# Editing a minibinder against a Rhodospirillales sulfurtransferase

Our target is a sulfurtransferase from Rhodospirillales.

Target sequence: MSGGTLSDATTVRTSSSEGYAGDIPAAETWQHLAGDTEAVLVDVRTNAEWSYVGVPDLTSLDKRPLNVSWKLFPAMTENADFQGQLEAAGLQPGQRLFFLCRSGVRSRAAARAMTEAGLGPCYNISDGFEGDRSEAKRRGAMGGWRHAGLPWVQE

Starting binder: RRDHRNDGFSRRERLYYLLSRISDFDPAFVRSYFSLSDEEIKRRIKRLIRDDEELRELFRRLIGD

Every structure here, and every gain, loss or tie in binding, is computed rather than measured.

## Around the target's Tyr52, Phe73 and Met76

We begin by changing the binder's phenylalanine 9 to leucine. With this edit in place, predicted binding falls sharply. From its loop, Phe9 rests against the target's Asn47, Ala48, Tyr52 and Phe73, while leucine reaches only Ala48 and Tyr52. This patch probably needs a broad ring to span it.

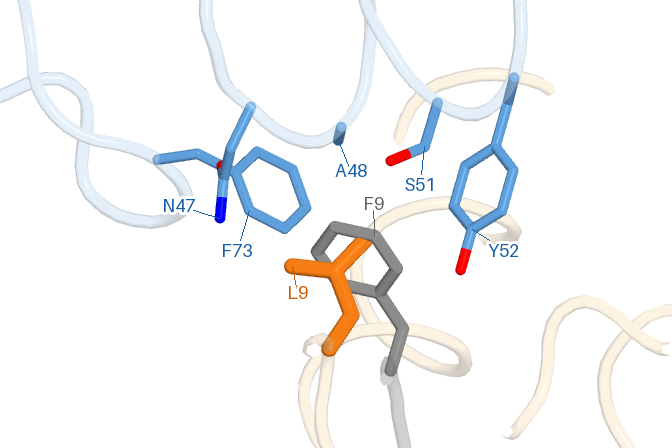
Phenylalanine 9 to leucine beside Asn47, Ala48, Tyr52 and Phe73, with the old side chain gray, the new one orange and target residues blue. These views use one predicted model apiece and draw its polar contacts as dashes; the description keeps to bonds found in a majority of the models.

Next comes proline 27 to glycine, in the binder's helix 2. Predicted affinity goes up, and this variant becomes the current lead. Proline lies against the target's Met76, whereas glycine only grazes Ala75 and Met76. Less contact hardly explains a gain, but removing the rigid ring may let the helix settle more comfortably.

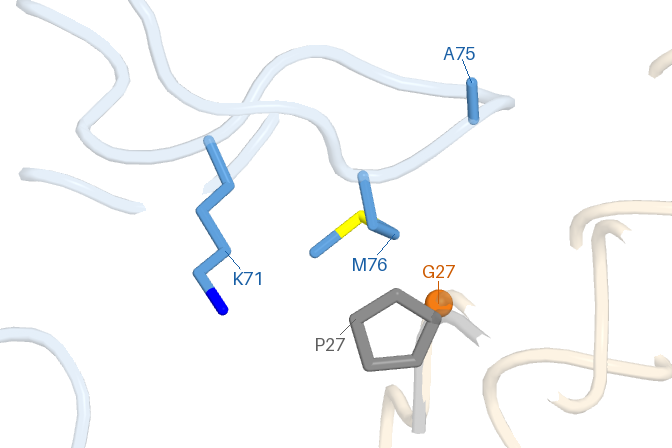
Proline 27 to glycine, with the target's Lys71, Ala75 and Met76.

The expected effect of histidine 4 to tyrosine is that binding gets neither stronger nor weaker. Neither side chain makes lasting contact with the target from this loop, so we keep histidine.

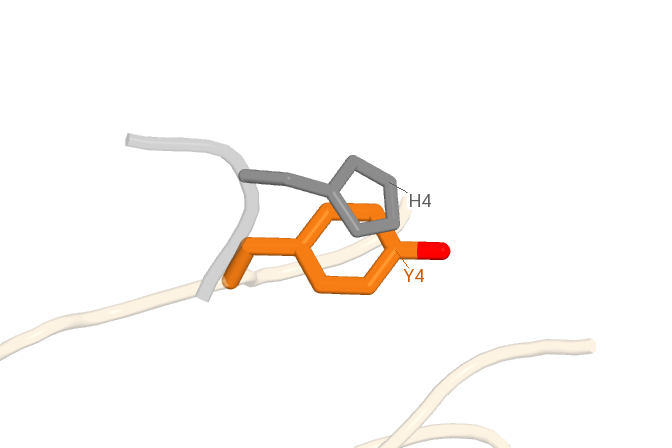
Histidine 4 to tyrosine, with no target residue close enough to draw.

Now two edits together: phenylalanine 9 to asparagine and aspartate 24 to valine. This variant is predicted to bind far less avidly than the current lead. It has no reliable pose, so we cannot inspect new contacts. It gives up both the ring at position 9 and the loop charge that pairs with the target's Arg102, and we cannot divide the blame.

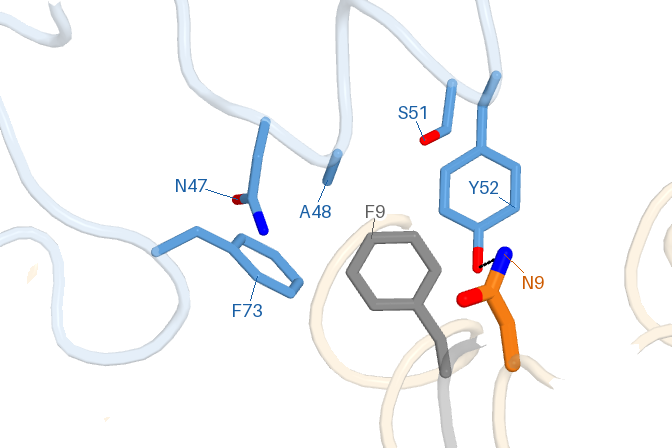
Phenylalanine 9 to asparagine, with the target's Asn47, Ala48, Tyr52 and Phe73.

What about phenylalanine 9 to histidine alone? Predicted binding strength is far lower than for the current lead, again without a trustworthy pose. Histidine is aromatic, but smaller and more polar. Together with leucine, it suggests that this spot wants a ring both large and hydrophobic.

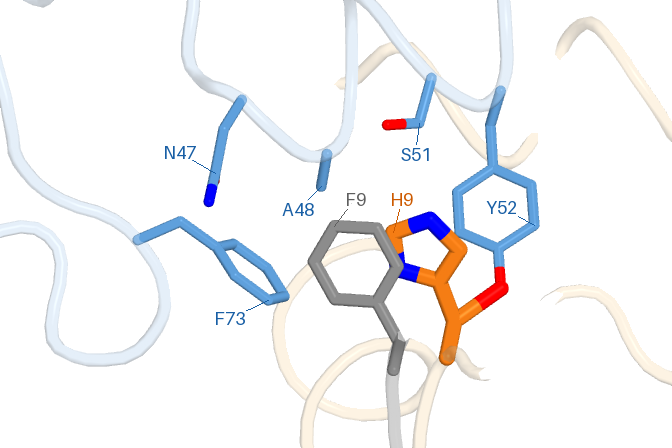
Phenylalanine 9 to histidine, with the target's Asn47, Ala48, Tyr52 and Phe73.

## The target's arginines and the binder's ends

After aspartate 24 to methionine, modelled binding remains comparable. The salt bridge to the target's Arg102 gives way to glancing contact with Arg102, Asp132 and Ser134, and the binder's Tyr17 loses touch with the target's Glu49. The bridge appears dispensable, perhaps because exposed charges are already well served by water. Aspartate stays.

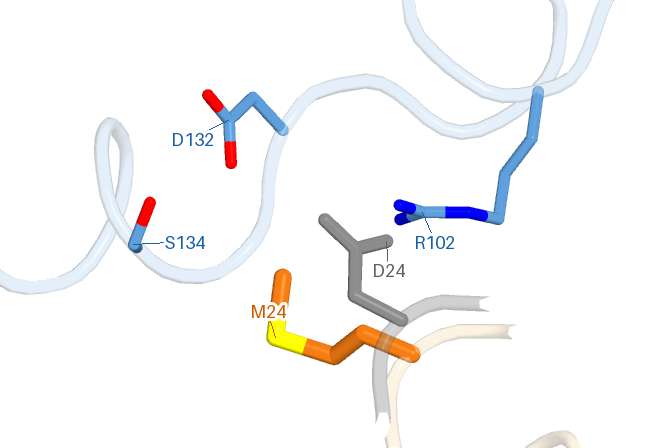
Aspartate 24 to methionine, with the target's Arg102, Asp132 and Ser134.

With leucine 62 to alanine, predicted binding falls steeply. Leucine reaches from the binder's helix 4 to the target's Tyr52, and the alanine variant cannot be placed with confidence. A methyl group is probably too short to cover that ring, and may also support the binder's own fold less well.

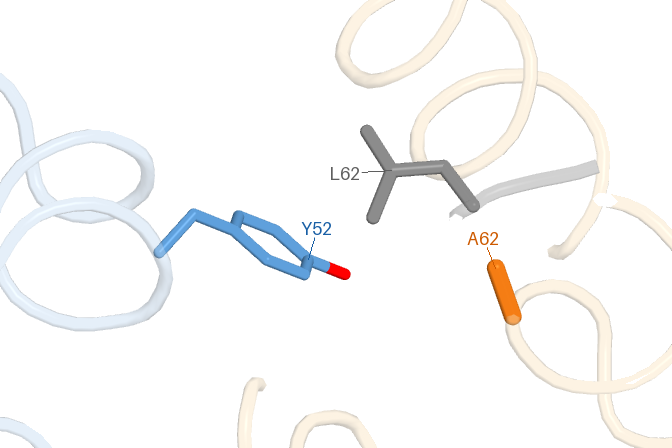
Leucine 62 to alanine, with the target's Tyr52.

We turn to arginine 1 to methionine, at the tip of the binder's opening loop. Computed affinity rises, making this the current lead, with Gly27 carried along. Neither residue holds any contact with the target, so the contacts leave this gain unexplained.

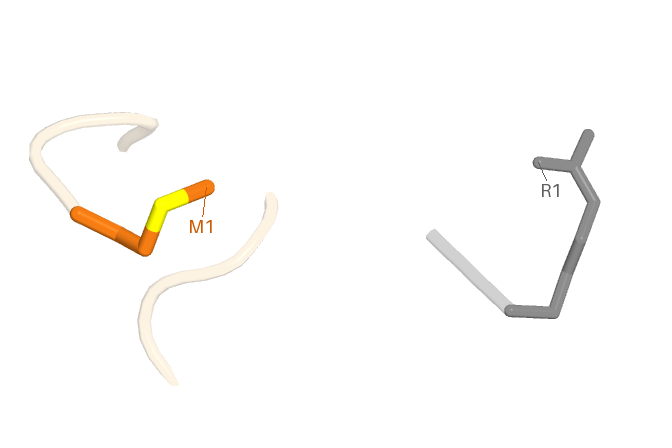
Arginine 1 to methionine, with the old binder laid onto the new pose and no target residue close enough to draw.

The predicted effect of leucine 55 to tryptophan is weaker binding. Both residues merely brush the target's Arg133 from helix 4. The bulky ring gains no grip and might crowd its neighbours, though the contacts show no clear cause.

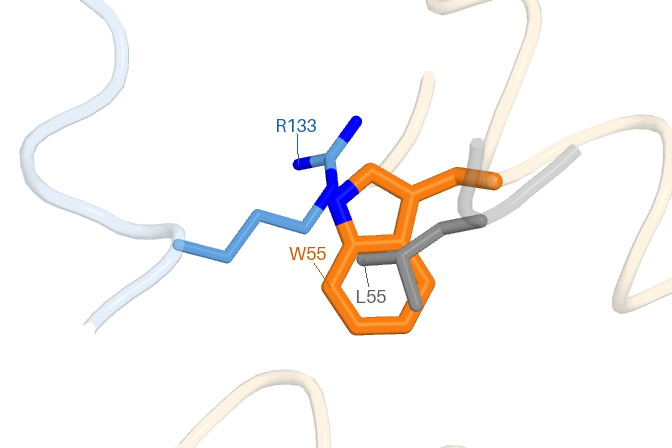
Leucine 55 to tryptophan, with the target's Arg133.

The aspartate 24 to glutamate variant is expected to bind less avidly than the current lead. The salt bridge to Arg102 survives, but two backbone hydrogen bonds disappear: binder Arg21 to target Arg102, and binder Phe25 to target Lys71. Since methionine is tolerated, length alone is an unlikely cause. Perhaps keeping the bridge with a longer arm pushes the loop out of position.

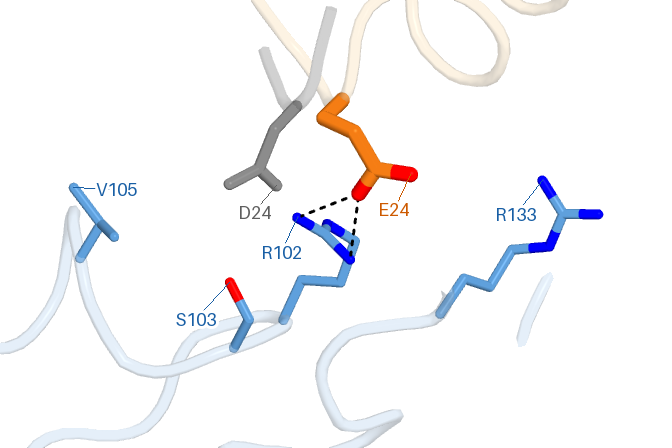
Aspartate 24 to glutamate, with the target's Arg102, Ser103, Val105 and Arg133.

## Helix 1 and the loop before it

For glutamate 13 to isoleucine, predicted binding strength is far lower than for the current lead. Glutamate lies along the target's Phe73. Isoleucine touches both Phe73 and Pro74, and the binder's Phe34 also reaches Pro74. But Phe9 loses Phe73, and the backbone hydrogen bonds of Arg21 and Phe25 vanish. The branched side chain may shift helix 1, trading important contacts for lesser ones.

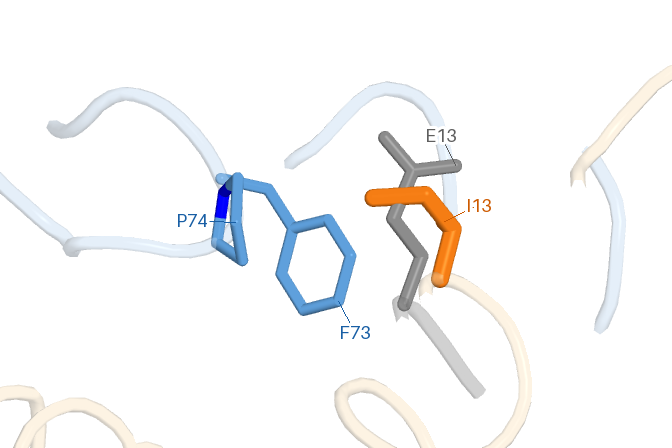
Glutamate 13 to isoleucine, with the target's Phe73 and Pro74.

After histidine 4 to aspartate, computed binding remains comparable. In the current lead, His4 now leans on the target's Tyr52, and aspartate lets go. That contact seems to be worth little, and we leave the position alone.

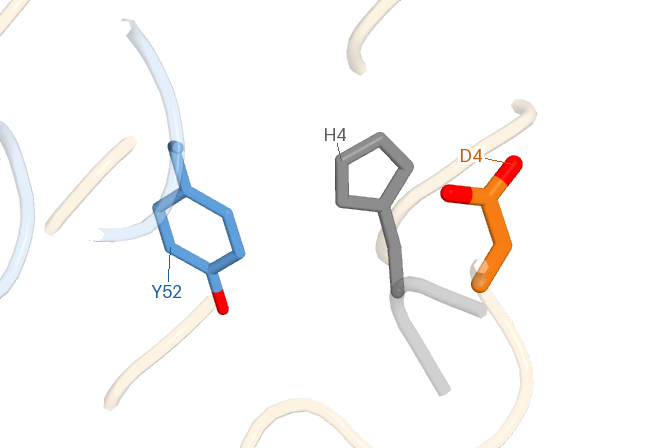
Histidine 4 to aspartate, with the target's Tyr52.

With arginine 2 to tyrosine, predicted binding stays level. Neither loop residue engages the target consistently, so the new ring presumably has nothing to work with. We keep arginine.

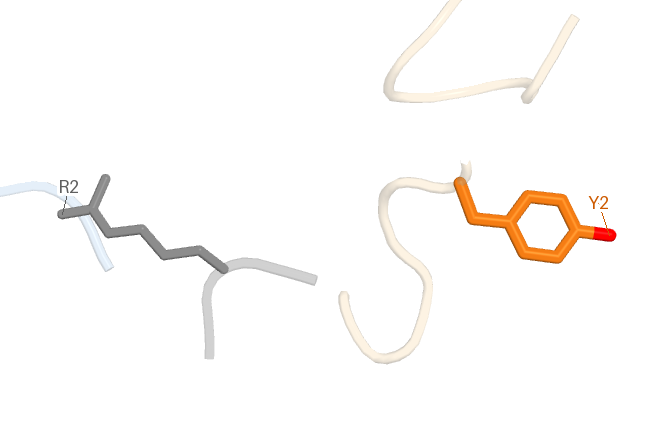
Arginine 2 to tyrosine, with the old binder laid onto the new pose and no target residue close enough to draw.

Now take tyrosine 17 to leucine, in helix 1. Predicted affinity drops a long way. Tyrosine covers the target's Ala48, Glu49, Tyr52 and Phe73. Leucine misses Glu49, and the backbone hydrogen bonds of the binder's Arg21 and Phe25 are lost too. The long, flat ring probably both fills this patch and positions the helix.

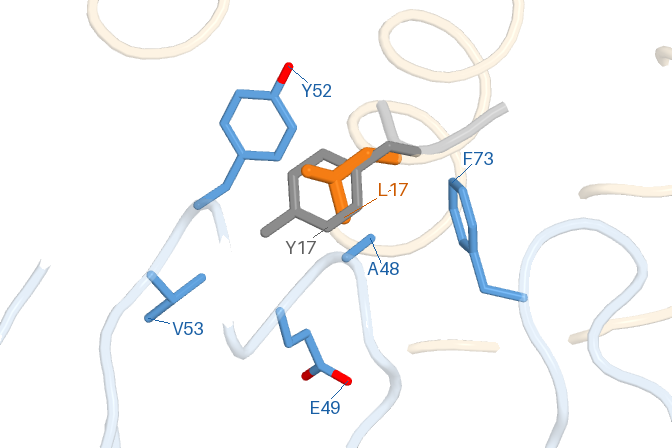
Tyrosine 17 to leucine, with the target's Ala48, Glu49, Tyr52, Val53 and Phe73.

## Along the target's Lys71 to Met76 loop

The expected effect of glycine 27 to serine is no real change in binding. Where glycine hardly touches, serine hydrogen bonds to the target's Lys71 and the backbone of Met76, and both it and the binder's Val30 nestle against Met76. These extra contacts bring no net gain, suggesting that the earlier benefit comes from removing proline. Glycine stays.

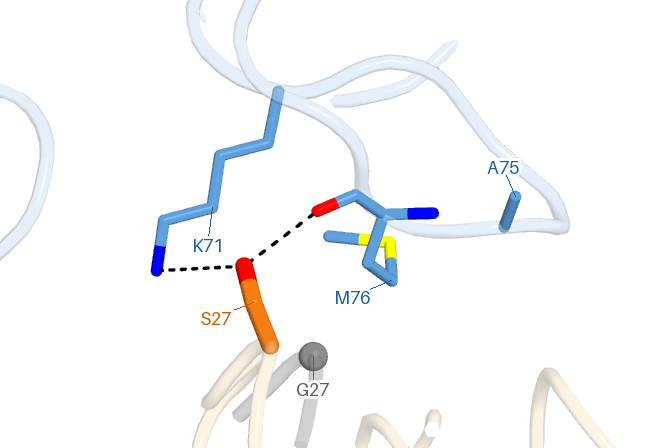
Glycine 27 to serine, with the target's Lys71, Ala75 and Met76.

We pair serine 20 to glycine, in helix 1, with phenylalanine 34 to valine, in helix 2. This variant is predicted to bind more avidly than the current lead, and replaces it. Ser20 skims the target's Phe73, Met76 and Arg102, while glycine skims only Arg102. Valine gives up Phe34's contact with Ala75. Meanwhile, the binder's Tyr16 and Val30 gain Ala75 and Phe9 gains Ser51, though Phe25 loses its hydrogen bond to Lys71. Smaller side chains may let the neighbours close in, but neither edit can claim the credit alone.

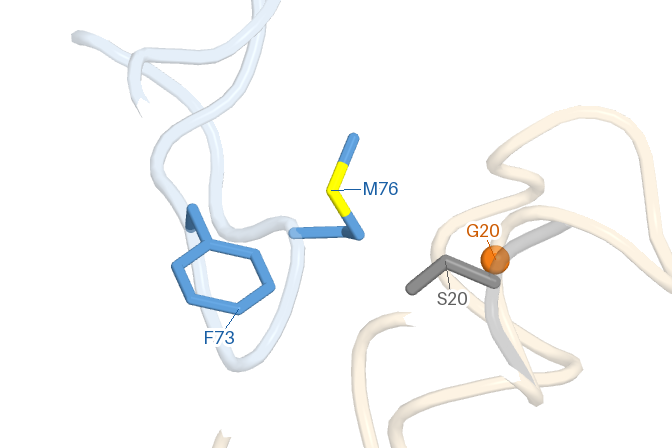
Serine 20 to glycine, with the target's Phe73 and Met76.

## What this target wants

The best design carries four edits: arginine 1 to methionine, serine 20 to glycine, proline 27 to glycine and phenylalanine 34 to valine. It is predicted to bind far better than the starting binder, with a confidently modelled interface.

Final binder: MRDHRNDGFSRRERLYYLLGRISDFDGAFVRSYVSLSDEEIKRRIKRLIRDDEELRELFRRLIGD

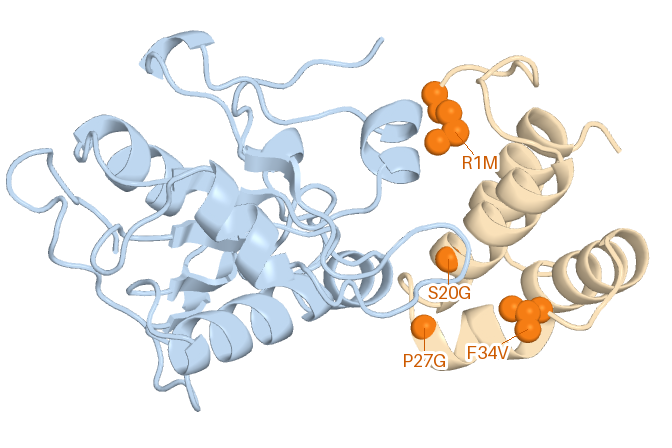
The final complex, with the target pale blue, the binder pale orange and the side chains that differ from the start as orange spheres.

Above all, the predictions favor covering the target's Ala48, Tyr52 and Phe73 with large aromatic rings at binder positions 9 and 17, joined by leucine 62 against Tyr52. They prefer glutamate to isoleucine at 13. Near the target's Ala75 and Met76 they favor less bulk: glycine or serine at 27, and glycine 20 together with valine 34. Methionine at 1 is favored for reasons unknown, while positions 2 and 4 tolerate the edits tried.

Around this core, the binder's Asp24 pairs with the target's Arg102, although methionine does about as well. The binder's Arg21 pairs with Glu130, its Asp52 and Glu54 with Arg133, and its Phe25 rests on Glu49, Met76, Arg102 and Arg106, but no variant tests those four binder positions.

The predictions discourage smaller side chains at 9, 17 and 62, proline at 27, glutamate at 24 and tryptophan at 55, and they give no reason to assume that extra contacts alone make a better binder.